# Reading a minibinder interface on a DH domain

The target is the DH domain of human Rho guanine nucleotide exchange factor 40: AQQRLVSELIACEQDYVATLSEPVPPPGPELTPELRGTWAAALSARERLRSFHRTHFLRELQGCATHPLRIGACFLRHGDQFSLYAQYVKHRHKLENGLAALSPLSKGSMEAGPYLPRALQQPLEQLTRYGRLLEELLREAGPELSSECRALGAAVQLLREQEARGRDL

The starting design is a 65-residue minibinder: SMSPTDRRNEIRMDRYEIMVLRQRIPAVIAAGERGDLGEAEFRRQLGANRTRLAQVEAELARLLA

In silico complex, binder last:
Amino acid sequence: AQQRLVSELIACEQDYVATLSEPVPPPGPELTPELRGTWAAALSARERLRSFHRTHFLRELQGCATHPLRIGACFLRHGDQFSLYAQYVKHRHKLENGLAALSPLSKGSMEAGPYLPRALQQPLEQLTRYGRLLEELLREAGPELSSECRALGAAVQLLREQEARGRDL
Amino acid sequence: SMSPTDRRNEIRMDRYEIMVLRQRIPAVIAAGERGDLGEAEFRRQLGANRTRLAQVEAELARLLA
Repeated sequence: AQQRLVSELIACEQDYVATLSEPVPPPGPELTPELRGTWAAALSARERLRSFHRTHFLRELQGCATHPLRIGACFLRHGDQFSLYAQYVKHRHKLENGLAALSPLSKGSMEAGPYLPRALQQPLEQLTRYGRLLEELLREAGPELSSECRALGAAVQLLREQEARGRDL
Repeated sequence: SMSPTDRRNEIRMDRYEIMVLRQRIPAVIAAGERGDLGEAEFRRQLGANRTRLAQVEAELARLLA
């Protein structure tokens, strides 16, 4: 069970790197200069995430393929890089809110309005997916308080912190 | 010496362990009440978990100061 979860995590990481390499549709002409700036910042954060995951994190996870409980330490070693997710969540929330304010339904219009493309939601979805897989790994490892299980628990907290920090902005 | 990243990670690990221990202690008490543990084993488990919780809480307090 632990080996299956680690294999799933590695496959998920490979897919995520491929997903981050996909082009993002350009914003519509209706965005304000502020929202265009936020859009550019989100793309920049997304590119920094792609670089980290492609050049470092995938290899780190692959190195844990035969040692599932070492996965927590992989996340914790890269806490500074995972802090990019909080900045990404901040930009995404600003875009989501700003686009909702421009929506024709918000303004009483039946016309279609701008909305956040799927490609800009992928990093938040991945953050959630990491948390799910790590929590499942903890359940498979049982309630032992080994150093490795504590590191897995701490890694879940690291990921949740990025979501919370981004929302508070 | 401890880097800021290591300090934050130690705080996270302590918070996780405190959470687990706080769930475990009532479970040990309930098992003792059901008669699922002999008296000596009940006292040993409860004492060990309470001692560890106090230790981790003190460590966390030190890290947060």

The site is mostly helical. Target residues L76, R77, D80, L158 and E161 lie toward one end, R150 and the small A151, G153 and A154 occupy the middle, and a loop carrying P143 and L145 forms the other end. The binder lays its first helix along this surface.

Every structure and outcome here comes from computation, and no affinity has been measured. Each candidate makes swaps in the parent sequence, the best design so far. Residues numbered up to 65 are the binder's, and higher numbers are the target's.

## The first helix, from its start to the target loop

Q: What happens with T5H and M13D, both in the first helix?

A: Predicted binding is greatly reduced, and no reliable binding arrangement emerges. In the parent sequence, T5 only grazes target L76 and D80, while M13 rests on R150, A151 and A154. Pressing a short, charged aspartate against those alanines may be costly, though the two swaps cannot be separated.

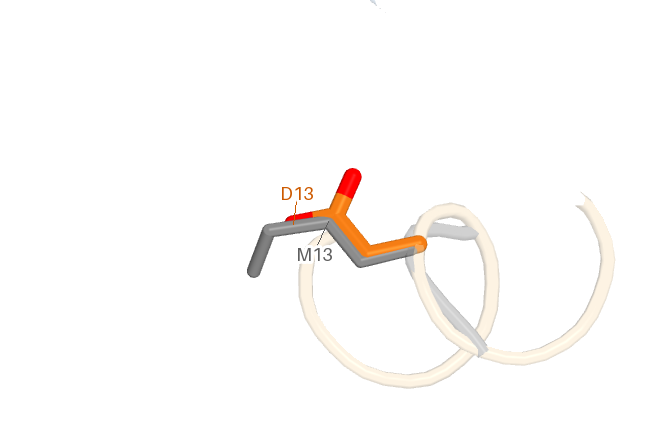
M13D, with the old binder laid onto the new pose, shows the old side chain in gray and the new in orange, with no target residue (otherwise blue) near enough to draw. Each close-up shows one of several predicted models, with close polar atoms joined by dashes; some don't hold up in repeat predictions, and the text doesn't count them.

Q: How do L21I and R24Y fare, farther along the helix?

A: This candidate comes out behind in the prediction. I21 keeps leucine's contact with target L145, but Y24 loses both arginine's hydrogen bond to the P143 backbone and its packing against L145. That lost hold on the loop probably matters, and a new salt bridge from binder D14 to target R150 does not compensate.

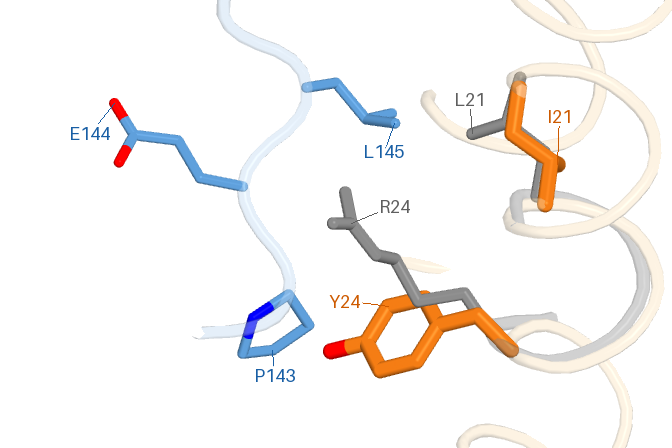
R24Y and L21I appear beside target P143, E144 and L145.

Q: What about Y16G with R24M?

A: The pair underperforms in silico. Y16 lies against target L138, R150 and G153, whereas glycine scarcely reaches the surface and tends to destabilize helices. M24 packs along the target loop and C149 but cannot donate arginine's hydrogen bond. The binder also shifts, and its N9 lets go of target L76. Either swap could contribute.

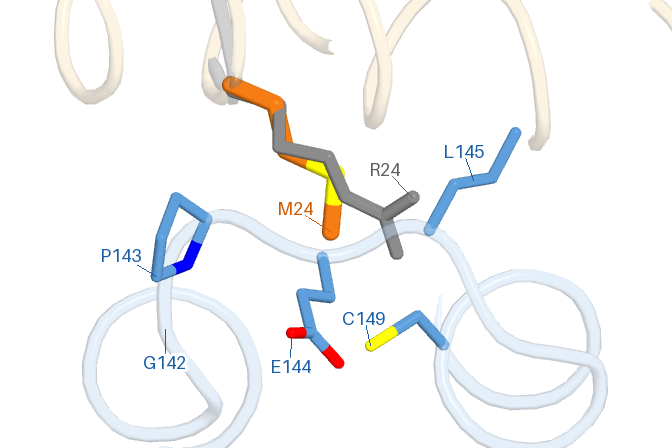
R24M is shown with target G142, P143, E144, L145 and C149, the old binder laid onto the new pose.

## The middle of the site and positions outside it

Q: What follows from M13K, together with A65Q at the binder's end?

A: Predicted binding is slightly improved, and this becomes the parent sequence. K13 keeps methionine's contacts with target R150 and A151 but drops A154, while position 65 has no lasting contact before or after. Lysine's hydrocarbon stem can pack much as methionine does, but the contacts do not explain the gain.

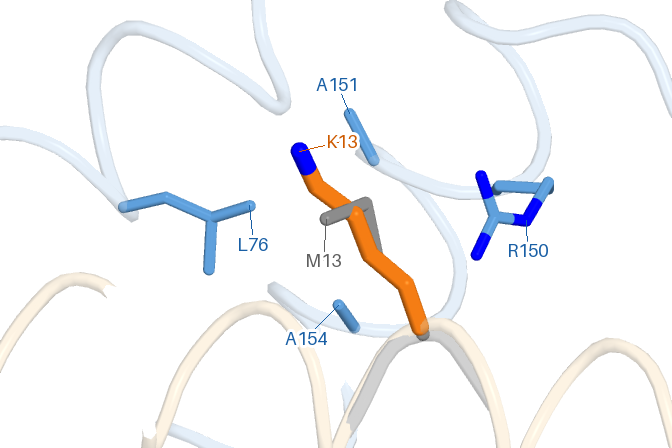
M13K is drawn with target L76, R150, A151 and A154.

Q: How does the first helix take K13I and Y16W?

A: These swaps are expected to reduce affinity. I13 touches target L76, R150 and A154, and W16 adds L145 and C149 to tyrosine's partners. Wider contact need not mean a better fit: the bulkier ring may sit awkwardly against the target helix, although this pair alone cannot show that.

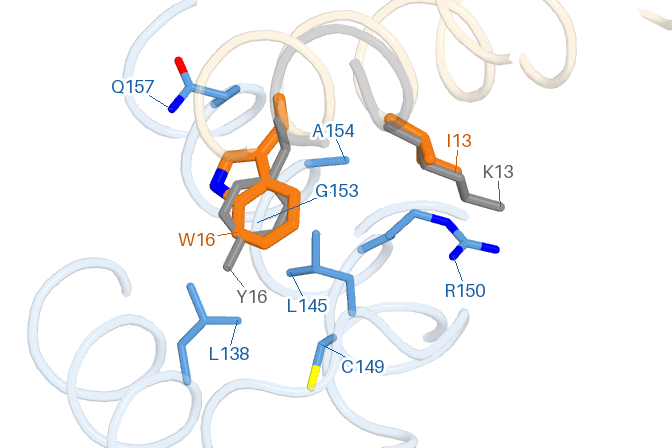
Y16W and K13I appear with target residues including L138, L145, R150 and G153.

Q: What do G38P, in a binder loop, and A58R, in the second helix, do?

A: Predicted binding is essentially unchanged, so the parent sequence stays. Neither position holds on to the target with either residue. Binder R12 loses its packing against target E161 at no evident cost.

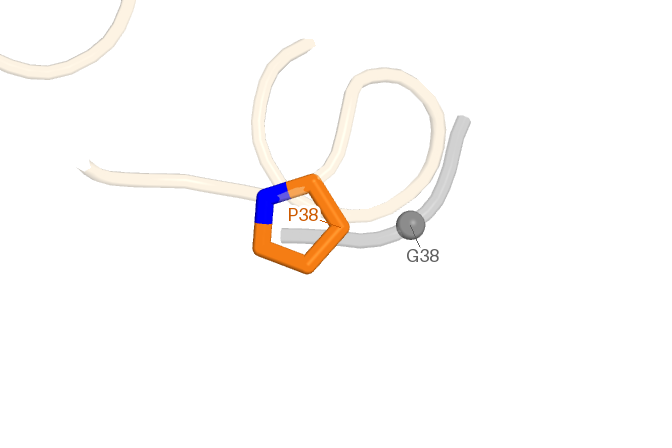
G38P is shown with no target residue close enough to draw.

Q: What if the swaps are K13W and Y16H?

A: The candidate falls far behind in the prediction, with no dependable placement on the target. K13 and Y16 both lean on target R150 in the parent sequence. Tryptophan may crowd that spot, and histidine offers a smaller, more polar ring than tyrosine, but there are no trustworthy new contacts to check this against.

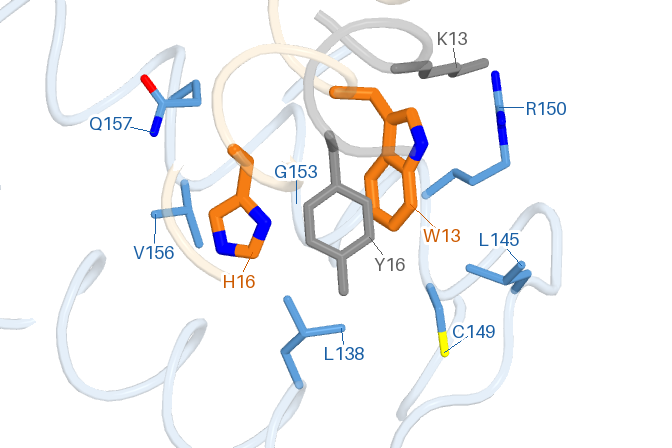
Y16H and K13W are drawn with target residues including L138, R150, G153 and Q157.

Q: How does K13I do when paired with P26A, late in the first helix?

A: The combination is predicted to be harmless but no help, and it is not kept. I13 stays against target R150 and trades A151 for A154, while position 26 remains out of steady contact. Since isoleucine seems tolerated here, Y16W is the likelier cause of the setback with K13I and Y16W.

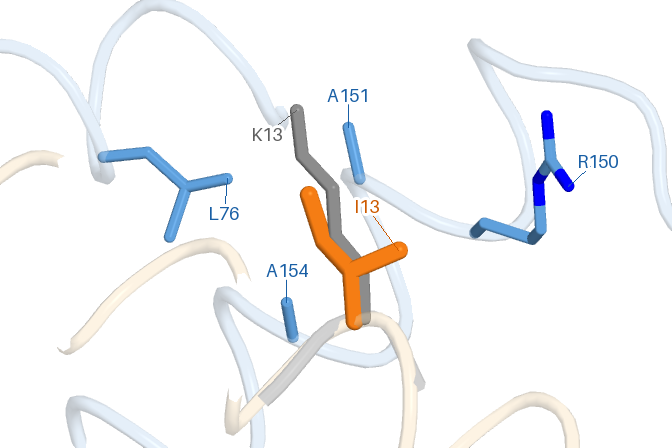
K13I is shown near target L76, R150, A151 and A154.

## The L76 end, the R150 flank and the supporting scaffold

Q: What comes of N9I, early in the first helix, with L37I in the loop?

A: The pair outperforms in silico and becomes the parent sequence. N9 touches target L76 and hydrogen-bonds to its backbone; I9 gives up that bond and packs against both L76 and R77. A nonpolar side chain plausibly suits the leucine and the arginine's stem. Position 37 makes no stable contact, so N9I is the likelier contributor, though it is not tested alone.

Nearby contacts adjust too. Binder T5 reaches target R77 and K13 gains a hydrogen bond to S147, while binder Y16 loses target L138.

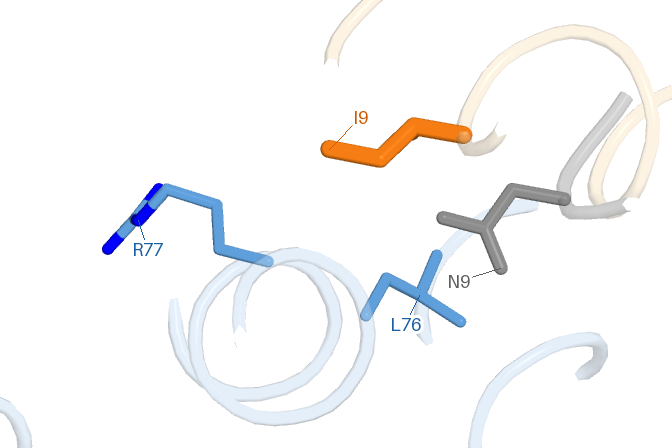
N9I appears beside target L76 and R77.

Q: What is the effect of V28L in the first helix, plus A58R and R62A in the second?

A: The candidate draws about level in the prediction and is set aside. None of these positions engages the target steadily, before or after. Elsewhere, binder L21 picks up target L145, while T5 loses R77 and R12 loses L76, with little net effect.

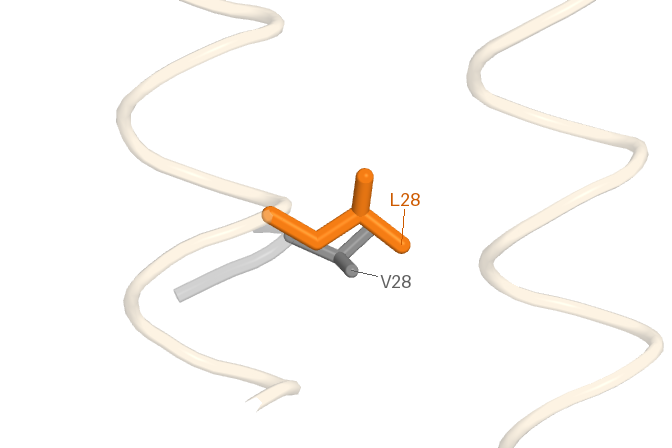
V28L is shown without target residues, none being close enough.

Q: How do T5Q and E17Y compare with the parent sequence?

A: Predicted binding stays about the same, and neither is carried forward. Q5 replaces threonine's packing against target R77 with a hydrogen bond to its backbone. Y17 keeps glutamate's contacts with target L145 and R150 but loses the salt bridge to R150. That charge pair may be dispensable, or the new bond may offset its loss.

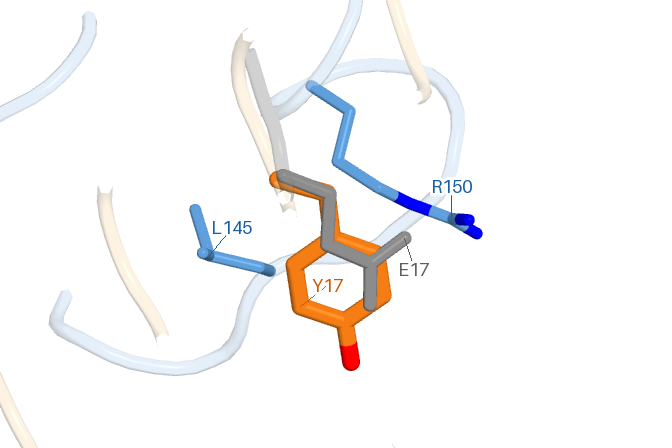
E17Y is drawn with target L145 and R150.

## The E161 side and the second helix

Q: What happens when adjacent positions change, with R12M and K13S?

A: Together they are predicted to be harmful. M12 preserves arginine's packing against target L76 and L158 but cannot form its salt bridge to E161. The short S13 still touches target R150, yet loses A151 and the hydrogen bond to S147. Either loss could matter, and new salt bridges from binder E10 and D14 to R150 do not make up the difference.

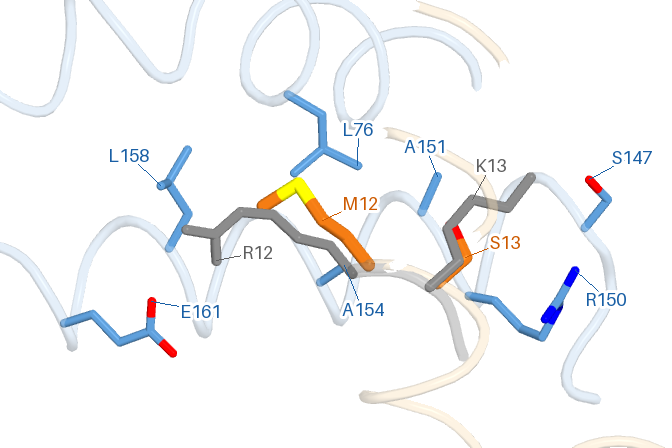
K13S and R12M appear with target residues including S147, R150, L158 and E161.

Q: What do G47A, N49L and Q55E do in the second helix?

A: This candidate comes out slightly ahead in the prediction and becomes the parent sequence. No old or new side chain here keeps contact with the target, so the interface offers no explanation. Alanine and leucine favor helices more than glycine and asparagine do, which may steady the binder's fold.

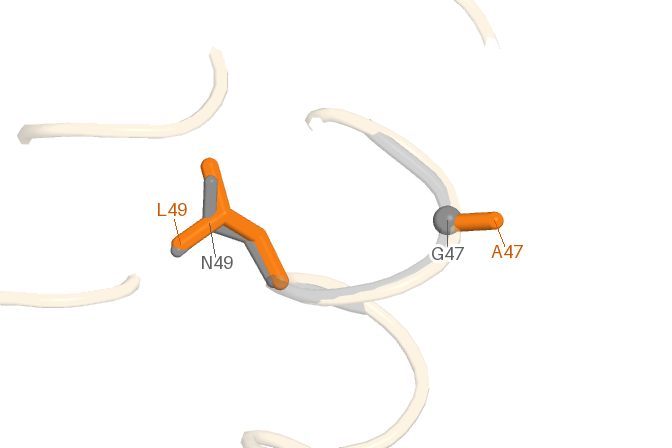
G47A and N49L are shown with no target residue within drawing range.

Q: How do R12H and Y16H, one helical turn apart, fare?

A: They are expected to reduce affinity sharply, and the modelled complex has no reliable arrangement. In the parent sequence, R12 touches target L158 and pairs with E161, while Y16 covers R150, G153 and A154. Histidine is shorter than either and mostly uncharged, so it probably fills neither role well.

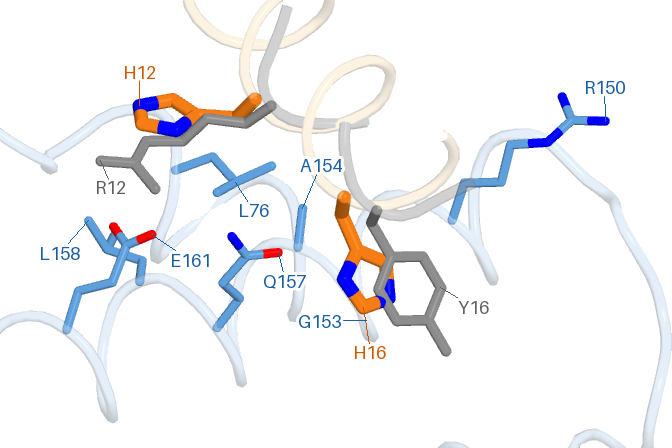
Y16H and R12H are drawn with target residues including R150, G153, L158 and E161.

Q: And if R12H comes with K13M instead?

A: Predicted binding is again greatly reduced. H12 touches target L76 but loses L158 and the E161 salt bridge. M13 retains lysine's packing without the S147 hydrogen bond. Farther along, binder E17 and V20 leave target L145, and R24 loses its bond to P143. Methionine serves at position 13 in the starting design, which makes R12H the stronger suspect.

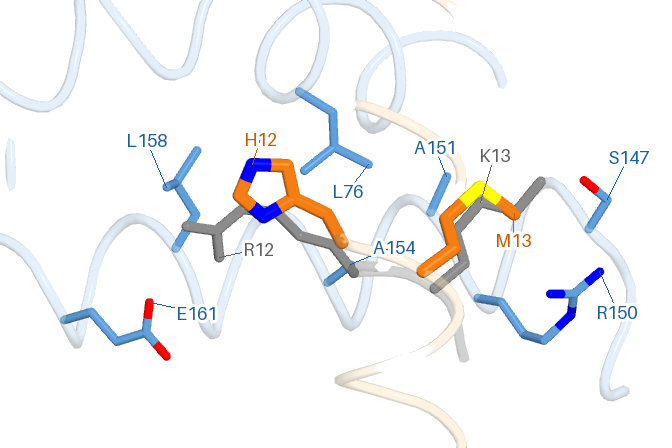
K13M and R12H appear with target residues including L76, S147, R150 and E161.

## The whole interface

The best design carries N9I, M13K, L37I, G47A, N49L, Q55E and A65Q. It comes out far ahead of the start in the prediction, with a confidently modelled interface.

Its sequence is: SMSPTDRRIEIRKDRYEIMVLRQRIPAVIAAGERGDIGEAEFRRQLAALRTRLAEVEAELARLLQ

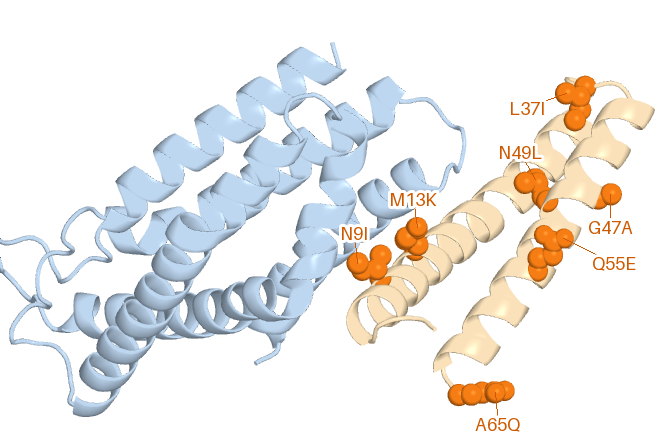
The final complex shows the target in pale blue and the binder in pale orange, with side chains that differ from the start as orange spheres.

The predictions favor a binder whose first helix spans the site. At one end, they favor a nonpolar residue such as I9 against target L76 and R77, and a long, positive R12 reaching L158 and E161. In the middle, Y16 lays its ring over target R150, G153 and A154. Position 13 suits a side chain that can pack against R150: lysine also bonds to S147, while methionine and isoleucine appear tolerated. At the target loop, binder E17, V20 and R24 meet L145, and R24 donates a hydrogen bond to the P143 backbone. Position 17 also appears to accept tyrosine.

The predictions disfavor every candidate that replaces R12, Y16 or R24, as well as those with aspartate, tryptophan or serine at position 13, though each of these swaps comes with another. Changes made only outside the interface bring at most a slight predicted gain.